# Designing a helical minibinder against FliJ

A pair of helices offers a binder a long, shallow surface on which oily side chains lie among charged ones. The chemical problem is to cover the former without stranding the latter away from water or a partner. Here that surface belongs to the flagellar export protein FliJ from Aliiroseovarius, and the binder is a 63-residue, two-helix minibinder. Every structure and every change in binding described below is a prediction, and none has been measured.

Target sequence: MSSPSSQLSDLTALILDRAMAELSNTSARIAGLEKQITDLRERLGALPGYDVESGQNPALSSGHFDHWQKQAQAQVKQLNVQLAQALADHEERLAETRQAFGRNSAINAIQAKMAQEQRNMVQRRVEHQ

Starting binder: MTAKELKKLMQKLATAIIEDANEIVEIMKENGASDEMIEDFEKQVKKELKKVLKRLMKKFKKS

Co-folded model of the target and the binder:
């Protein structure tokens, strides 16, 4: 790192890269949770209509089948809590990524303008003095 | 992460960044920035956004 403005550009670029990695991680987590919820709900919705007369399948009627159903419903509830947390985290990471992008972009624009003004000043001195 | 989910993330990020840039352009106009300064800023934002989106694509491309 050779100059203060170049060091600041490198720092803001690093922060932006880290923010993007975290944003991507939250997107992958959301996608994974949504898939788990969808898969589990499809399995619950595929349950036979065993409750029509409560005895249509006596081997499945009350014990093991009901326990599995209650566990699956509790799991869906827990996954939805985790999804809500992941969605909130994602919005925070998006806000951080937007801020890091803006800071890095502003520094890069300032560097480009200063470099152009330095060249203009040097040329004017050569031409007039 | 699927290609569809990556595209959705890229679109969401690009939209947010463009909204932020448009806000900055309005502030620049209110403070008397020249058309040239505004154009240079918009060009820089577009350039940097392309870089960010390419990096995001690379991270989810398995070799």

Each candidate makes one or two swaps in the incumbent, the best design so far, and is compared with it. Swaps always refer to binder residues.

## 1. A16M

Binder A16, on helix 1, rests against target R98. Methionine here is strongly disfavored by the calculation. The candidate cannot be placed reliably on the target, so its contacts are unknown. Alanine may sit too close to FliJ to leave room for a long side chain.

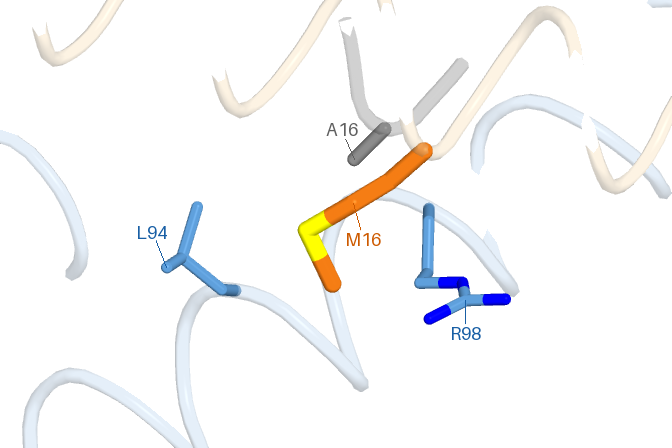
A16M beside target L94 and R98, with the old side chain gray, the new one orange and target residues blue, as in all the close-ups. Each close-up shows one of several predicted models, with close polar atoms joined by dashes; only those that persist from model to model count as bonds in the text.

## 2. L49T and R55L

On helix 2, L49 lies against target F101, while R55 forms a salt bridge with target D17 and leans on target M20. Predicted affinity is far lower, and no dependable binding mode emerges. Threonine offers less nonpolar surface and leucine cannot pair with an acid, so either swap could be responsible.

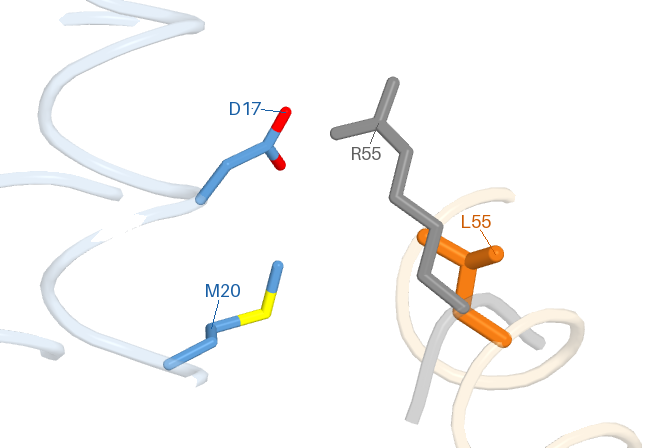
R55L laid onto the earlier design's pose, with target D17 and M20.

## 3. L9H

Binder L9, on helix 1, meets target L23. Histidine is predicted to weaken binding sharply, and the binder's position becomes uncertain. A polar, rigid ring is probably a poor substitute in a contact between leucines.

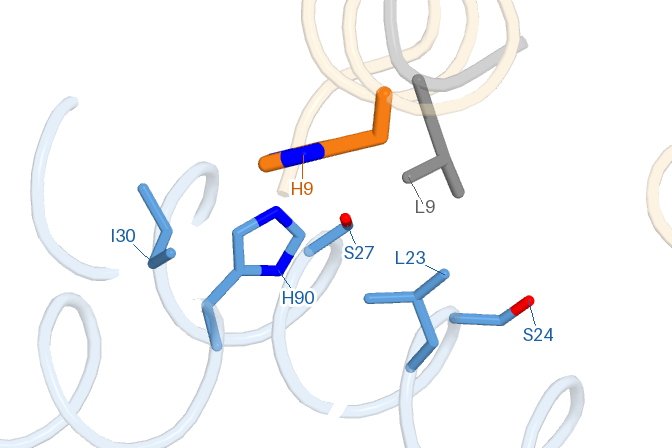
L9H laid onto the earlier design's pose, with target L23, S24, S27, I30 and H90.

## 4. M37E and F41Y

Neither M37 nor F41, both on helix 2, touches the target consistently. Predicted affinity increases greatly, and this candidate becomes the incumbent. The new residues make no lasting target contact either, and binder F60 loses its contact with target S24, so the interface does not explain the gain. The more polar pair might alter how the binder's own helices settle, but neither swap can be credited alone.

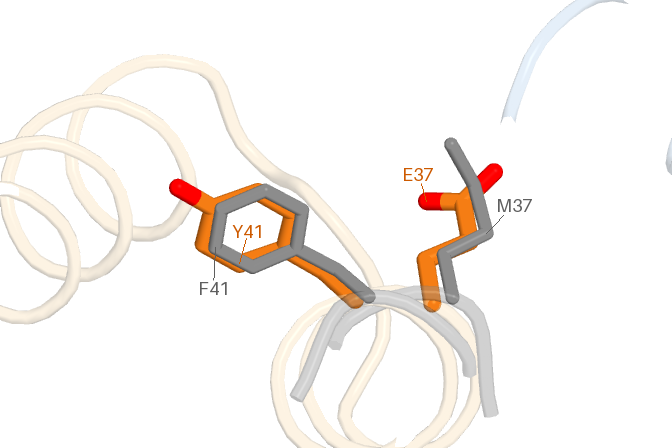
M37E and F41Y, with no target residue near enough to draw.

## 5. E48L and V52F

In the incumbent, E48 on helix 2 lies against target F101 and hydrogen-bonds to target S105 and N108. A turn along, V52 touches target M20 and F101. The modelled interface deteriorates severely, leaving no trustworthy pose. Leucine cannot make those hydrogen bonds and phenylalanine may crowd the target, but the two effects cannot be separated.

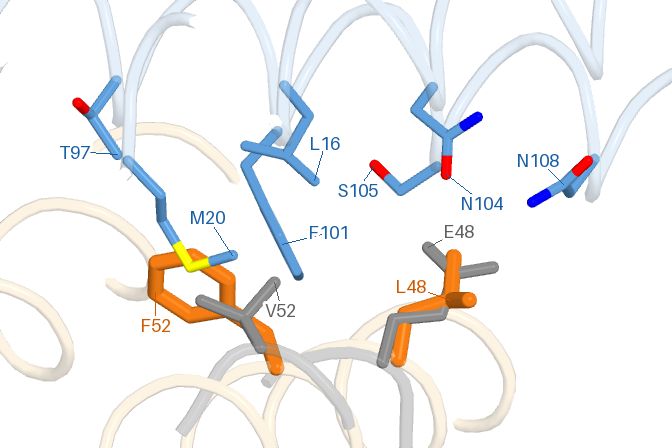
E48L and V52F with target L16, M20, T97, F101, N104, S105 and N108.

## 6. I24A

Binder I24, on helix 1, has no persistent target contact. With alanine, predicted affinity is essentially unchanged, and the incumbent stays. Alanine makes no regular contact either, suggesting that binding depends little on bulk here.

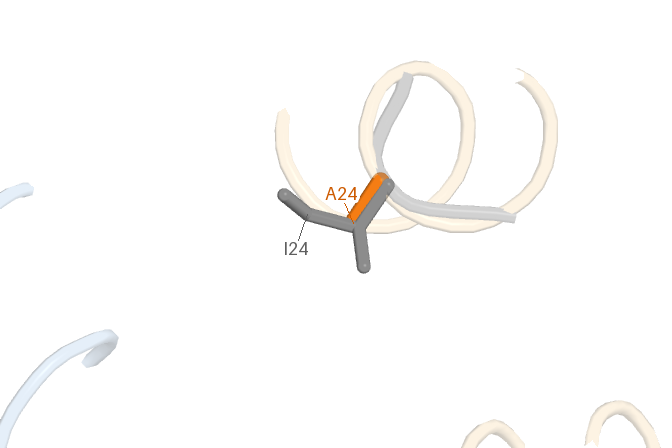
I24A, with no target residue close enough to show.

## 7. A16E

This swap puts an acid where binder A16 meets target R98. Predicted affinity decreases steeply. Yet the glutamate keeps the contact and forms a salt bridge with R98, while binder L13 and K59 reach target L94 and A21, respectively. Taken with A16M, this suggests that a long side chain costs more here than a charge pair repays, particularly as binder D20 already pairs with R98 in the starting design.

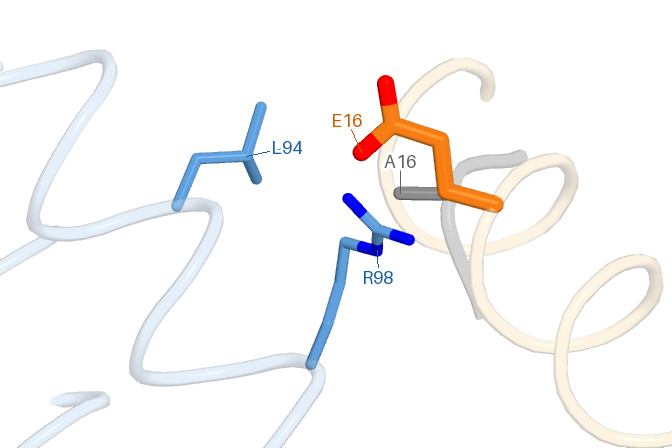
A16E with target L94 and R98.

## 8. K59L

Near the end of helix 2, K59 hydrogen-bonds to the backbone of target D17. The calculation is about neutral on leucine, which is not carried forward. It lies against target M20 and A21, and binder L13 picks up target L94. Nonpolar contact seems to repay the lost hydrogen bond and no more.

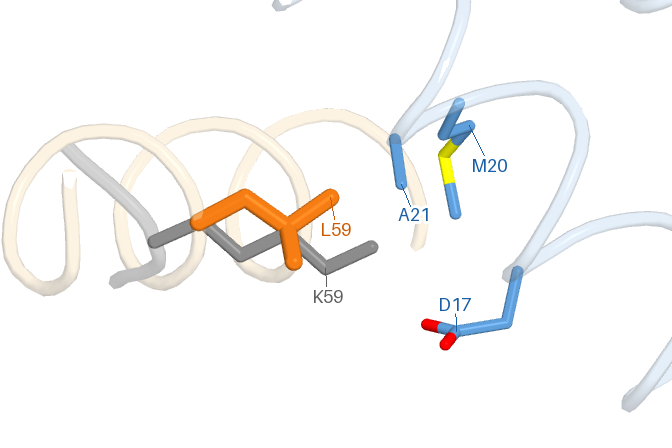
K59L with target D17, M20 and A21.

## 9. M1F and V45W

M1, in the binder's opening loop, touches target S27, and V45 on helix 2 rests on target F101. The pair of swaps is disfavored by the calculation. F1 covers target S27 and A28, and binder L13 gains target L94, but W45 only grazes target F101 and S105. Tryptophan may be too large to sit as valine does, although its effect is not isolated.

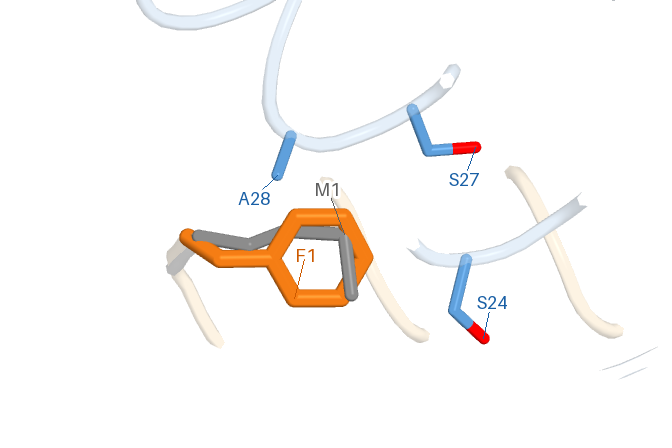
M1F with target S24, S27 and A28.

## 10. E48Q and R55A

These swaps neutralize binder E48, which hydrogen-bonds to target S105 and N108, and binder R55, which pairs with target D17 and touches target M20. Predicted affinity is lower. Q48 keeps target F101 but hydrogen-bonds to target N104 instead, and A55 hardly reaches M20. Binder K59 takes over the salt bridge to D17 and touches target A21, apparently without making up for the combined loss.

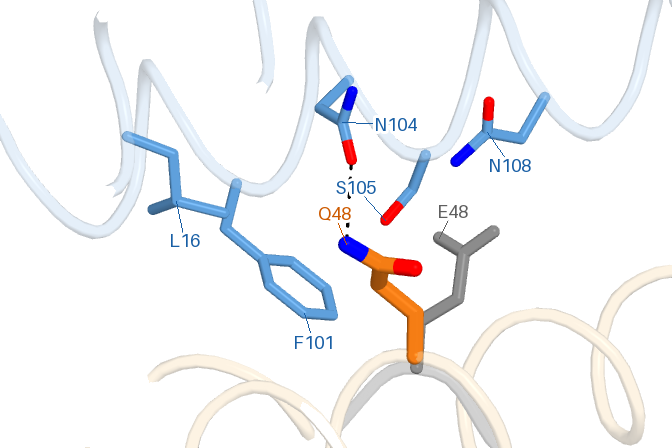
E48Q with target L16, F101, N104, S105 and N108.

## 11. M1L

Leucine replaces the binder's first residue, which contacts target S27. Predicted affinity holds about level, so methionine stays. L1 touches target S27 and A28, and binder F60 regains target S24. Contacts at these ends of the binder appear to be worth little.

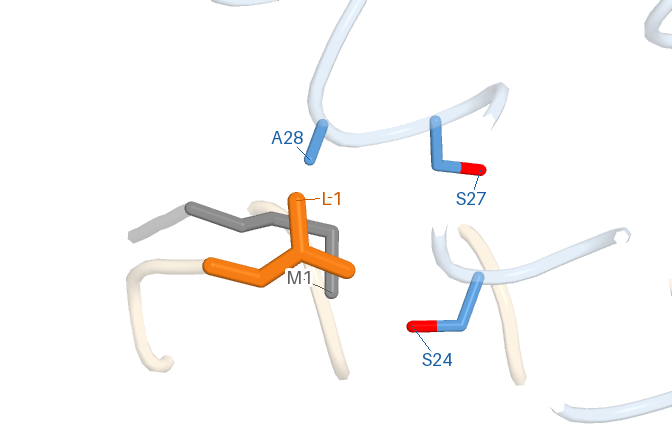
M1L with target S24, S27 and A28.

## 12. R55F

Here binder R55, the partner of target D17 and neighbor of target M20, changes alone. The swap is predicted to weaken binding. Phenylalanine keeps the M20 contact but loses the salt bridge, while binder L13 gains target L94 and binder K59 gains target A21 and S24. The charge pair probably matters more than this added packing, which fits both earlier candidates lacking R55.

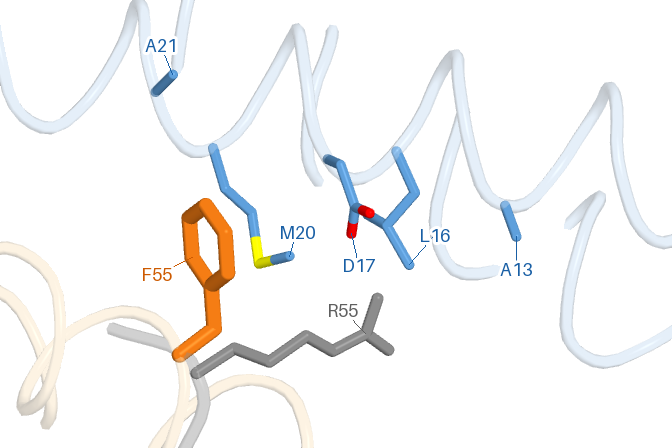
R55F with target A13, L16, D17, M20 and A21.

## 13. K12M and D20F

On helix 1, K12 forms a salt bridge with target E91 and lies along target L94, while D20 pairs with target R98. With both made nonpolar, predicted affinity is much lower and the complex cannot be modelled with confidence. Leaving the target's charges without partners is a likely cause, though the share of each swap is unknown.

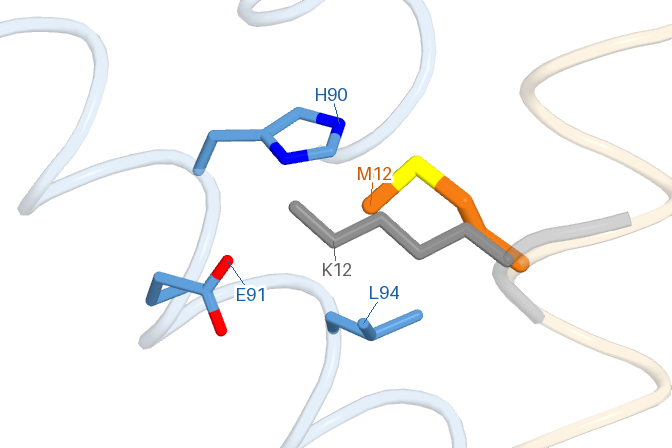
K12M with target H90, E91 and L94.

## 14. V45F and L56I

Binder V45 rests on target F101, and L56, further along helix 2, just brushes target M20 and S24. The modelled interface deteriorates markedly. F45 still meets F101 and I56 still skims M20, but the binder shifts on the target. As with V45W, an aromatic ring may need too much room, although the branching of isoleucine near the backbone could also contribute.

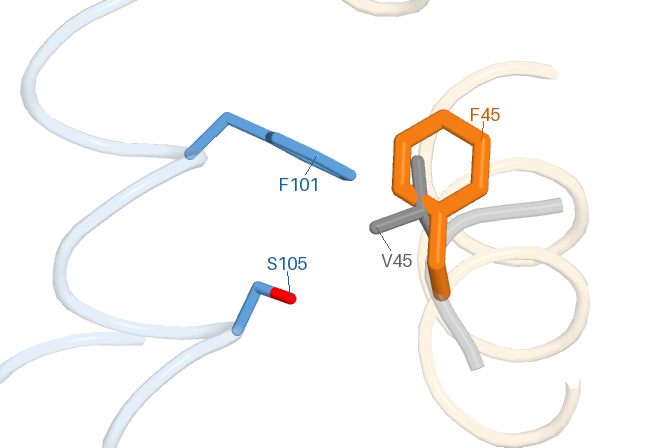
V45F with target F101 and S105.

## 15. V52A

Binder V52 contacts target M20 and F101. Alanine is favored by the calculation, and this candidate takes over as the incumbent. A52 keeps both contacts, while on helix 1, L9 gains target S24 and L13 gains target M20. The smaller side chain probably lets the binder settle closer, a reading consistent with the poor result of the candidate carrying V52F.

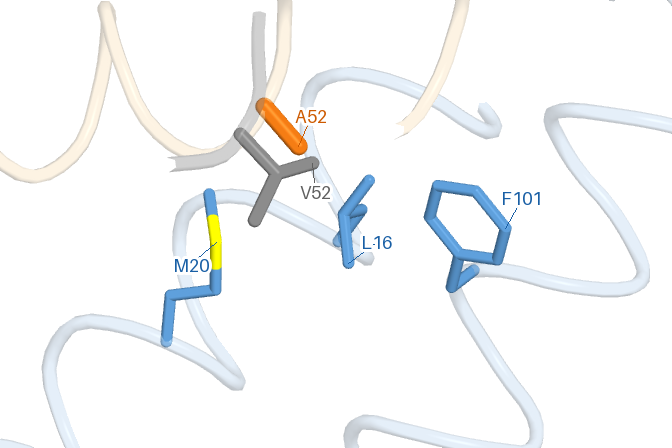
V52A with target L16, M20 and F101.

## 16. E48D

In the new incumbent, E48 touches target F101, S105 and N108 and hydrogen-bonds to N108. Shortening it to aspartate leaves predicted affinity about the same, and glutamate is retained. D48 keeps those contacts and adds a hydrogen bond to S105. Binder Q44 loses its own bonds to S105 but touches N108, and binder L13 loses target M20. Either acid seems able to serve this polar patch.

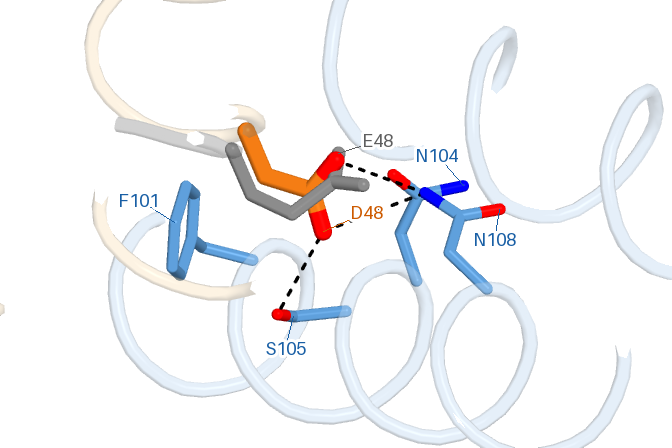
E48D with target F101, N104, S105 and N108.

## 17. A16G and E48D

This candidate trims binder A16, which rests on target R98, and again shortens binder E48 beside target F101, S105 and N108. Predicted affinity shows no clear change, and the incumbent stands. G16 makes only faint contact with R98, while D48 hydrogen-bonds to S105 and N108. Among other rearrangements, binder E37 pairs with target K113, binder E5 nears the like-charged target E34, and the contacts gained with V52A disappear. Since E48D alone is neutral, position 16 appears to tolerate shrinking far better than growth.

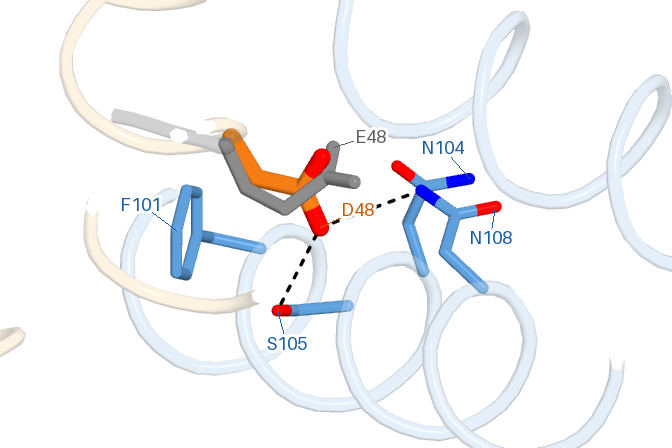
E48D with target F101, N104, S105 and N108.

## 18. D40I

Binder D40, on helix 2, makes no regular contact with FliJ. Isoleucine is predicted to leave binding much as it is, and is not adopted. I40 reaches target A112, K113 and Q116, and binder E37 forms a salt bridge with K113. However, the contacts gained with V52A are lost, as is binder Q44's hydrogen bond to the backbone of target S105. Gains at one end may be offset by losses elsewhere.

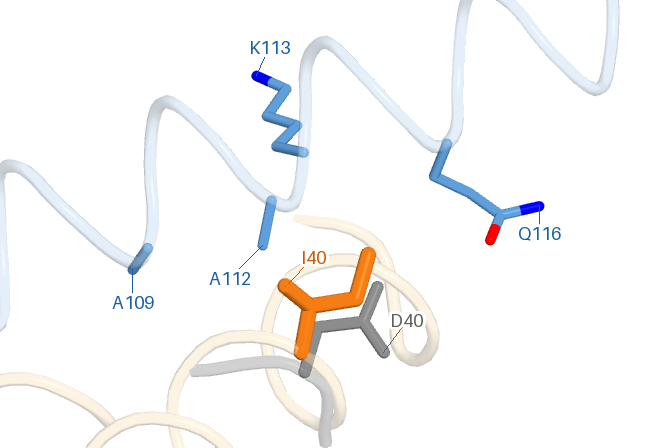
D40I, with the old binder laid onto the new pose, beside target A109, A112, K113 and Q116.

## The resulting design

The best design is candidate 15, carrying M37E, F41Y and V52A. Its predicted affinity is far higher than that of the starting binder, and its interface is modelled with confidence.

Final binder: MTAKELKKLMQKLATAIIEDANEIVEIMKENGASDEEIEDYEKQVKKELKKALKRLMKKFKKS

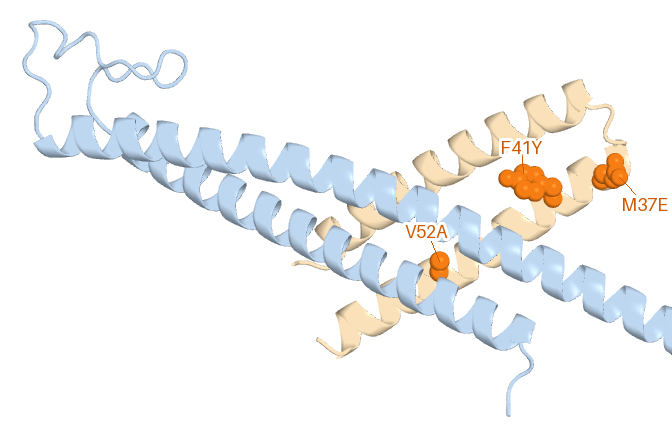
The whole final complex, with the target pale blue, the binder pale orange and side chains that differ from the start as orange spheres.

## What the predictions favor

The modelled interface centers on nonpolar contacts. Binder I17, V45, L49 and A52 surround target F101, binder L13, A52 and L56 cover target M20, and binder L9 meets target L23. The predictions favor leucine over histidine at binder position 9, alanine at 52, and alanine or glycine at 16. Long side chains at 16 are disfavored, as are the candidates with aromatic rings at 45 or 52, though each of those carries a second swap.

Around this center, the calculation favors keeping the polar partners: binder R55 for target D17, binder K12 for target E91, binder D20 for target R98, and an acid at binder position 48 for target S105 and N108. R55 has the most direct support, since the others are removed only in paired swaps. Binder E37 and Y41 are best kept together, although their large predicted benefit is unexplained.

Extra nonpolar contact at binder positions 1, 40 and 59 brings no clear predicted gain. The models favor a close fit with the charges paired, and argue against adding bulk at the center or trading a salt bridge for more packing.